Student: What is the target?

Tutor: The large subunit of 2-oxoglutarate carboxylase from Peptococcaceae, possibly just one domain.

Student: I have this target sequence: MKKFRIKVNGQEYEVEVEEIGQEKPKQGSSPKPFSSQPSAGNGNIVAPMPGVVTAVKIKAGDLVRSEQPLLTLEAMKMENEIPADRSGVVKEVLVKEGQGVGAGELLVVIV

And this starting minibinder: SSDDFRKLLKEIKDQVKKNDKLSLSDVAKLFDKYGVTDPEQIKNAINFWLYLQNGPGKVYRVRVKPLSS

Predicted structure:
């Protein structure tokens, strides 16, 4: 967990940031648990914030590439593309268009 | 306003695309530029920035608390 101070328009704020649901980043070299993990992400695509799924661009069985857009999420009045964090095959799509989701909710599994 | 917040988020997105190392200080300047002082909006924008910079497989818990004075 990290704490920061920022100042906006003369008002100071304390900001706390805690990473949730990720492997620890390393020094930028190969991670020590390299044997079971690809060099990309873990394939569990989660929502970054609460929102509504506005489009789903893939289905189970589809081959996808890292950073390929998988779906769009409307959050904070913006439409956000949610990219794959690894290449692979879509094992499961856990959401539908029009579905509301919360932060950290699992959306897509890539294997 | 909600338009100002939306413009803030768009600029964060644009700057992250141009610069891989946007700091929290850089983001705080954007809050000032668009007049975003609501702690909930600041929290949401920081979450968005972290998601863009660190990838879609991670989520962060962000808490923002105004300091008096």

Where do they meet?

Tutor: A binder strand pairs with the target's Glu12 to Ile20 stretch, while binder helices cover neighbouring strands and the loops bearing target Pro48 and Met76. All structures and binding effects here are computed, not measured. Each candidate is compared with the template, the best design so far.

Student: What do Arg61Gly, Val62Thr and Arg63Asp do to predicted affinity? The arginines form salt bridges with target Glu18 and Glu16; Val62 grazes that strand.

Tutor: They leave it about the same, so the template stays. Both bridges go, but the backbone hydrogen bonds survive and binder Lys58 gains a bridge to target Glu19. Backbone pairing may matter more than these charges.

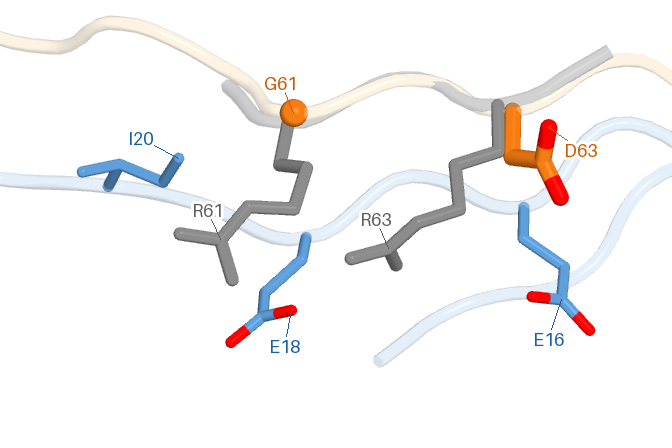
Arg61Gly and Arg63Asp near target Glu16, Glu18 and Ile20, with old side chains gray, new ones orange and target residues blue. These views use one predicted model apiece and draw its polar contacts as dashes; the text counts only contacts that most of the models share.

Student: Are Tyr51Val and Tyr60Arg a gain, loss or neutral? Tyr51 rests against target Pro48 and Ile82, Tyr60 against Glu19.

Tutor: A predicted loss. The model cannot place this binder reliably, so any explanation is tentative.

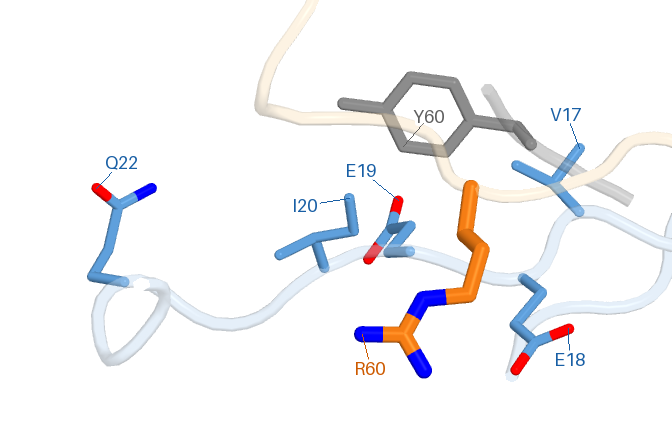
Tyr60Arg near target Val17, Glu19 and Ile20.

Student: Is binding preserved with Lys58Phe and Arg63His? Lys58 brushes target Val46, and Arg63 bridges to Glu16.

Tutor: Essentially preserved in the prediction; the template stays. Phe58 meets target Glu19, and His63 keeps the backbone bond, again suggesting the Glu16 bridge is dispensable.

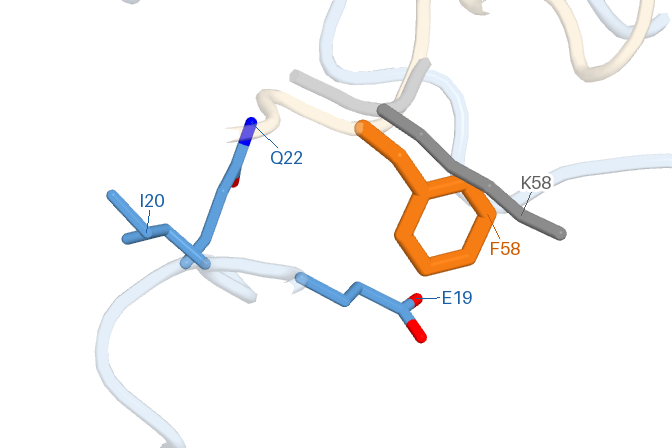
Lys58Phe near target Glu19, Ile20 and Gln22.

Student: What verdict would you give Pro39Leu, Tyr51Val, Val62Phe and Arg63Asn? Pro39 skims target Tyr13; the others hold the contacts already described.

Tutor: Unfavourable; predicted binding falls, with no trustworthy pose. Both candidates containing Tyr51Val fare this way, hinting that valine is too small there, though neither isolates it.

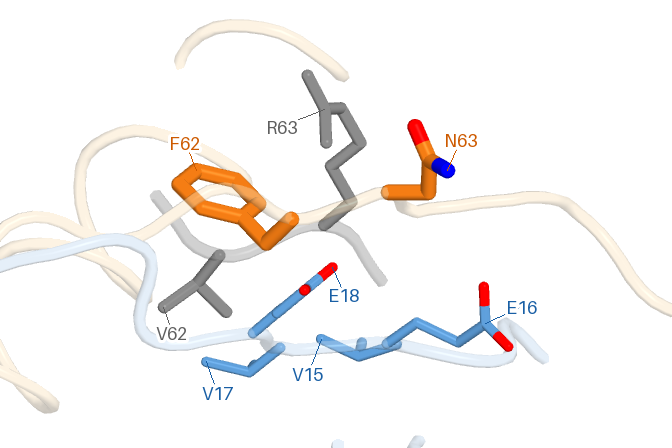
Arg63Asn and Val62Phe beside target Val15 to Glu18.

Student: Do Tyr51Trp and Val59Ala weaken or strengthen the association? Tyr51 lies against target Pro48 and Ile82, Val59 against Ile20 and Gly104.

Tutor: They strengthen it in the model, and become part of the template. Trp51 additionally reaches target Pro83 and hydrogen-bonds to Val46's backbone, while Ala59 touches Ile20 and Val46. The indole plausibly suits this patch by combining a broad nonpolar face with a hydrogen-bond donor, though Ala59 may contribute.

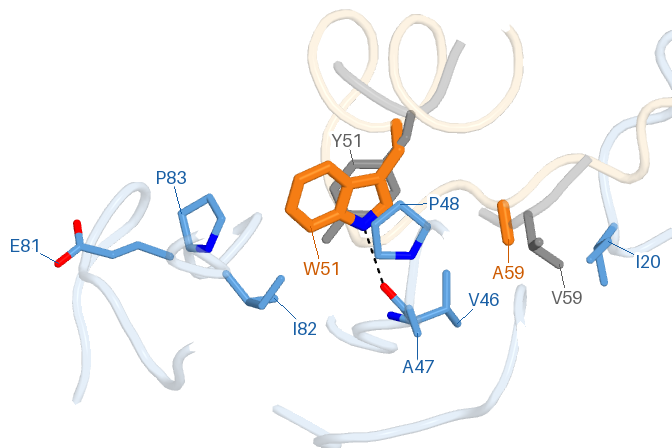
Val59Ala and Tyr51Trp among target Ile20, Val46, Pro48, Ile82 and Pro83.

Student: How do Lys10Met and Lys21Ser rank against the template? Lys10 just reaches target Met78; Lys21 has no lasting contact.

Tutor: Above it in predicted binding, so both are kept. The contacts hardly change and do not explain why.

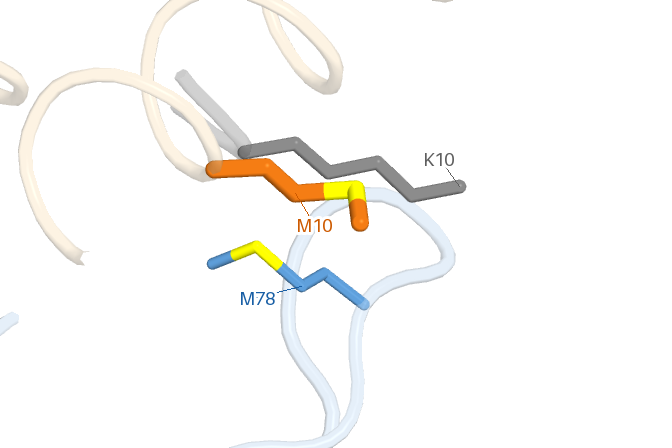
Lys10Met beside target Met78.

Student: How do Val36Ile, Pro56Val and Gly57Tyr affect affinity? Val36 grazes target Val8. Pro56 now nestles against Ile45, Pro83 and Asp85 and backbone-bonds to Val46; Gly57 bonds to Asn42.

Tutor: They reduce predicted affinity and are dropped. Val56 retains only target Pro83, Tyr57 trades Asn42 for Asp85, and binder Trp51 loses its hydrogen bond. Rigid proline followed by flexible glycine may shape this loop to fit.

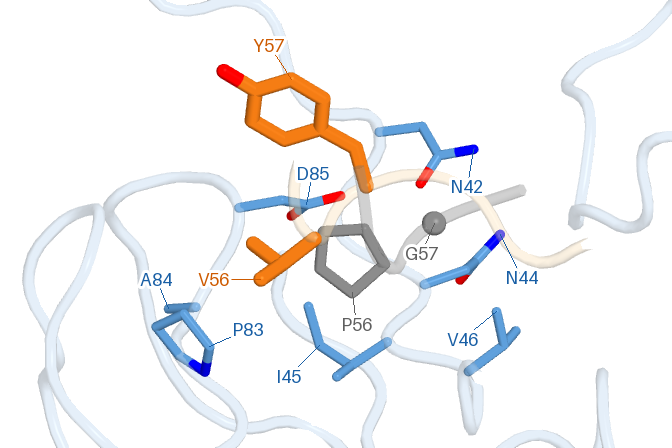
Pro56Val and Gly57Tyr near target Asn42, Ile45, Val46, Pro83 and Asp85.

Student: How would you label Asp32Ser with Gln53Met? Asp32 hydrogen-bonds to target Asn9's backbone; Gln53 has no regular partner.

Tutor: A computed loss, so neither is kept. Ser32 retains the bond and Met53 finds no partner, leaving the drop unexplained.

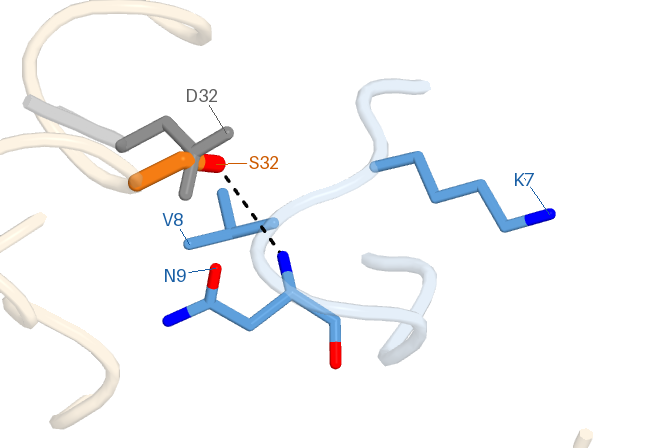
Asp32Ser near target Lys7, Val8 and Asn9.

Student: Is binding preserved with Pro56Lys, Arg63Gly and Val64Ala? Pro56 sits by target Ile45 and Val46, Arg63 pairs with Glu16, and Val64 contacts Tyr13.

Tutor: No, it is predicted to fall. Gly63 still pairs, but Ala64 leaves target Tyr13 and Lys56 keeps only Pro83. Binder Trp51 again loses its hydrogen bond, suggesting that Pro56 helps position it.

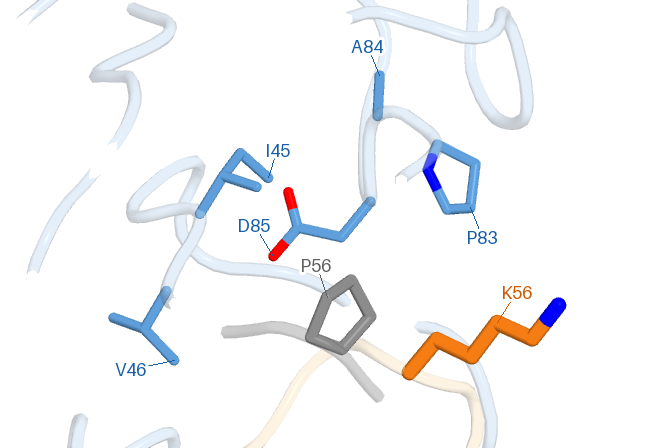
Pro56Lys near target Ile45, Val46, Pro83 and Asp85.

Student: Your verdict on Asn47Tyr? Asn47 lightly touches target Pro48.

Tutor: Favourable; modelled binding rises, and this mutation alone updates the template. Tyr47 settles against target Pro48, and binder Trp51 gains Ala47. Aromatic rings stack well on proline, which probably explains the benefit.

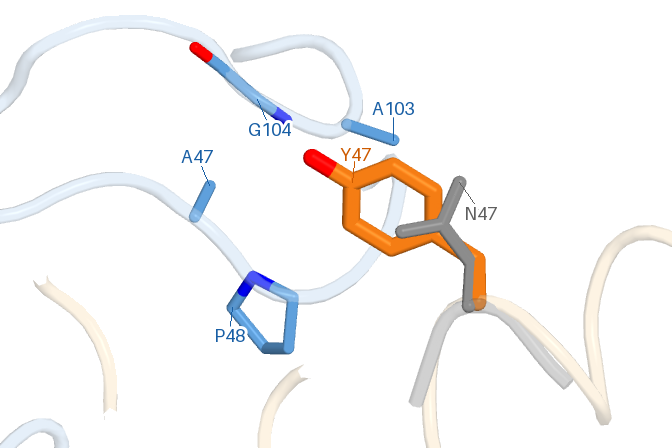
Asn47Tyr near target Ala47, Pro48, Ala103 and Gly104.

Student: Do Leu9Ala, Thr37Ala and Arg61Leu weaken or strengthen binding? Leu9 contacts target Met76 and Met78, Thr37's backbone bonds to Tyr13, and Arg61 bridges to Glu18.

Tutor: They weaken it in the prediction, so the template stands. The backbone bonds persist, but the bridge goes, Ala9 loses target Met78, and binder Tyr47 and Phe48 leave Pro48. An earlier candidate tolerates losing that bridge, so reduced nonpolar contact seems likelier.

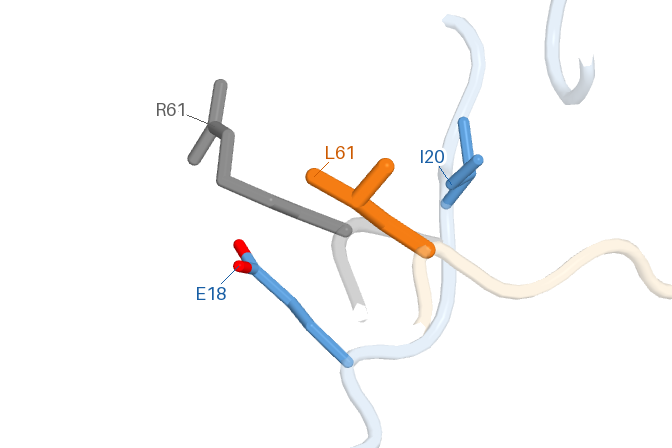
Arg61Leu near target Glu18 and Ile20.

Student: Where do Met10Asp, Val64Gly and Leu67Phe rank? Met10 now leans on target Met78, and Val64 on Tyr13 and Val15. Leu67 lies among Arg5, Glu12, Tyr13 and Glu14, with backbone bonds to Gln11 and Glu12.

Tutor: Far below the template in predicted binding. Asp10 loses target Met78, Gly64 makes only glancing contact, and Phe67 merely brushes Val15. The end of the binder's strand seems to come unfastened, though no single mutation can be blamed.

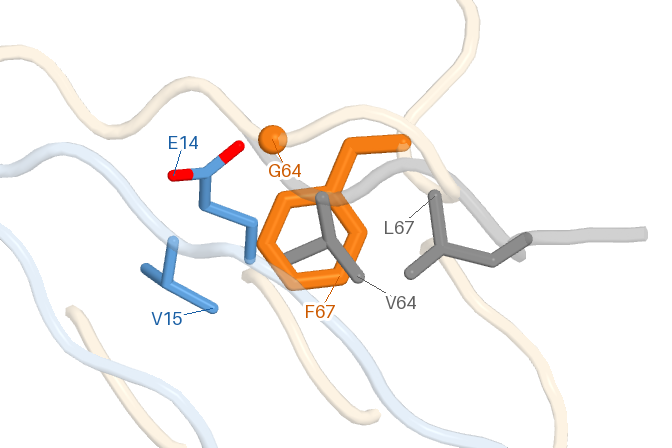
Leu67Phe and Val64Gly near target Glu14 and Val15, with the old binder superimposed on the new pose.

Student: What happens to affinity with Phe31Leu, Val62Ile and Ser69Gln? Phe31 covers target Ile6 and Val8, Val62 skims Val15 to Val17, and Ser69 has no stable contact.

Tutor: Predicted affinity rises, and all are carried forward. Leu31 keeps only target Val8, while Ile62 and Gln69 touch lightly. Binder Leu9 gains target Met49 and Lys65 regains a bridge to Glu14, so the benefit may be indirect.

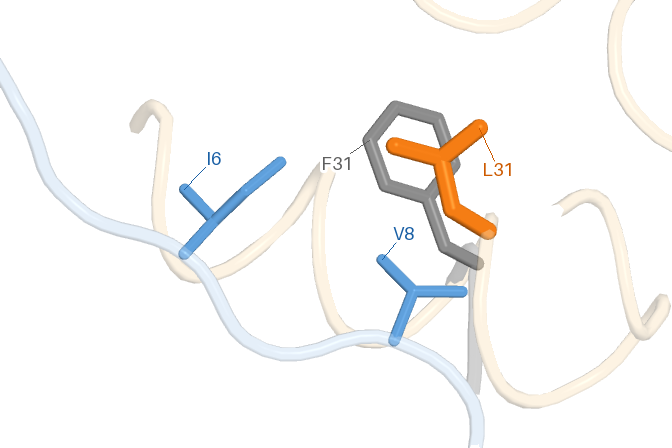
Phe31Leu beside target Ile6 and Val8.

Student: Is Phe48Ile a gain, loss or neutral? Phe48 sits among target Pro48, Met49, Met78 and Asn80.

Tutor: A large predicted loss, so phenylalanine stays. Ile48 reaches only target Met49, and binder Phe5 and Leu9 lose methionine contacts too. The ring apparently fills a space that shorter, branched isoleucine cannot, helping seat the first helix.

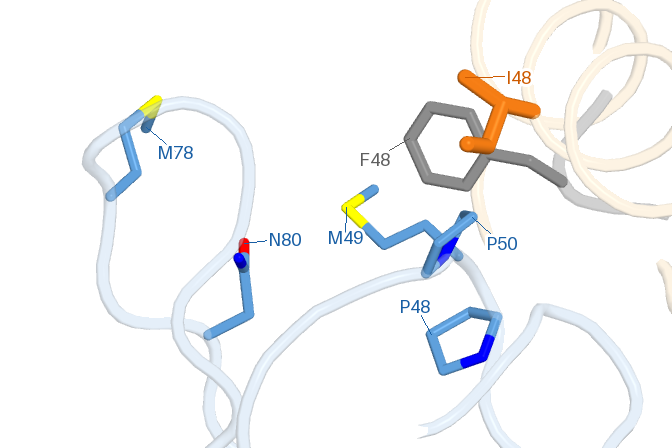
Phe48Ile among target Pro48, Met49, Met78 and Asn80.

Student: Is binding preserved with Phe5Met, Asp14Glu, Tyr60Trp and Lys65Arg? Phe5 touches target Met76, Tyr60 touches Glu19, Lys65 bridges to Glu14, and Asp14 has no steady partner.

Tutor: Preserved and improved in the model, giving a new template. Met5 and Arg65 keep those contacts, Trp60 adds target Val17, and binder Gln69 bonds to Gly10's backbone. The larger ring may cover the strand better, but its share is uncertain.

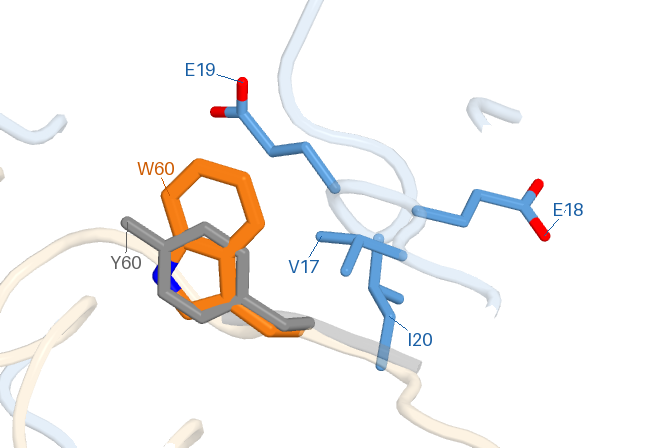
Tyr60Trp beside target Val17 to Ile20.

Student: What is the verdict on Leu9Ile, Tyr47Leu, Arg61Ser and Leu67Phe? Leu9 contacts target Met49 and Met78; Tyr47 contacts Pro48, Ala103 and Gly104. Arg61 bridges to Glu18, and Leu67 holds the Gln11 to Glu14 stretch.

Tutor: Very unfavourable; predicted binding drops sharply, and the template stands. Ile9 swaps target Met49 for Met76, Leu47 only grazes Pro48 and Met49, Ser61 loses the bridge, and Phe67 loses Gln11 and Glu14. Removing the tyrosine ring and enlarging Leu67 are both plausible causes.

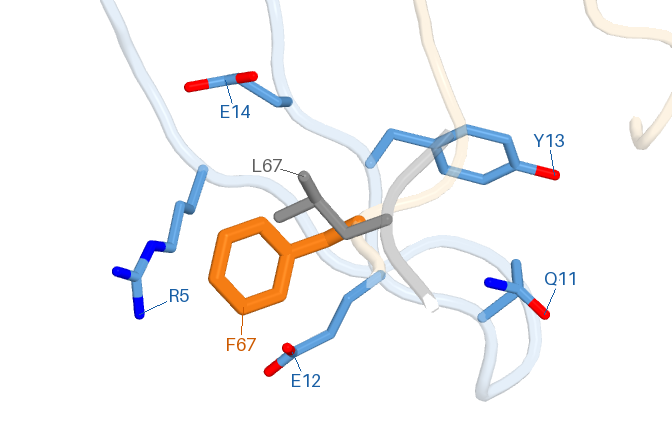
Leu67Phe near target Arg5 and Gln11 to Glu14.

Student: Does Arg65His weaken or strengthen the association? Arg65 has a backbone bond and salt bridge with target Glu14.

Tutor: Neither appreciably, by prediction, so arginine stays. His65 keeps the backbone bond and hydrogen-bonds to target Glu16, perhaps offsetting the lost bridge.

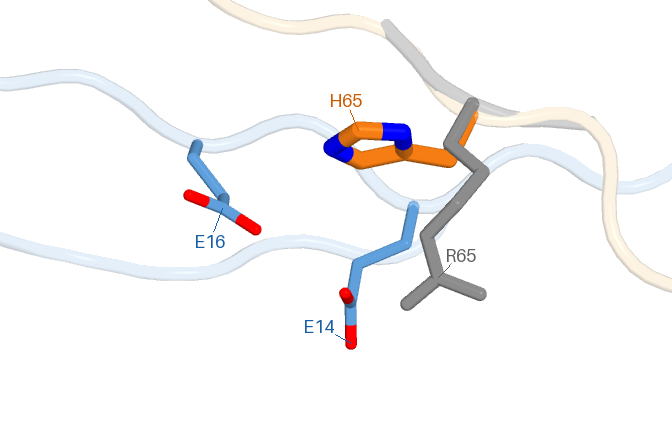
Arg65His near target Glu14 and Glu16.

Student: Which design is best overall?

Tutor: The template that introduces Trp60, confidently modelled and predicted to bind far better than the start: SSDDMRKLLMEIKEQVKKNDSLSLSDVAKLLDKYGVTDPEQIKNAIYFWLWLQNGPGKAWRIRVRPLSQ

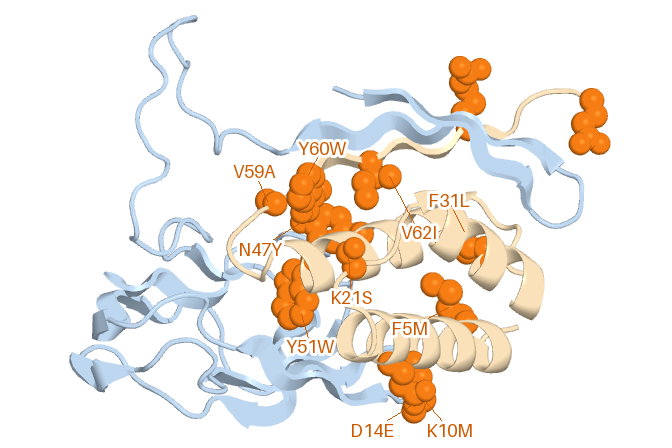
The final complex, target pale blue and binder pale orange, with side chains that differ from the start as orange spheres.

Student: What does this target want from a binder?

Tutor: The predictions favor aromatic rings around target Pro48: binder Tyr47, Phe48 and Trp51, with single-mutation evidence for the first two. They also favor nonpolar binder side chains at 5, 9 and 10 against the target's methionines, and a Pro56–Gly57 loop.

Along the target's strand, they favor continuous backbone pairing, with binder Trp60, Val64 and Leu67 supplying nonpolar contact. Salt bridges from binder positions 61, 63 and 65 appear individually expendable.

Avoid isoleucine at binder position 48. On the less certain evidence of combined mutations, also avoid shrinking 9, 51 or 64, replacing Pro56, or putting aspartate at 10 or phenylalanine at 67.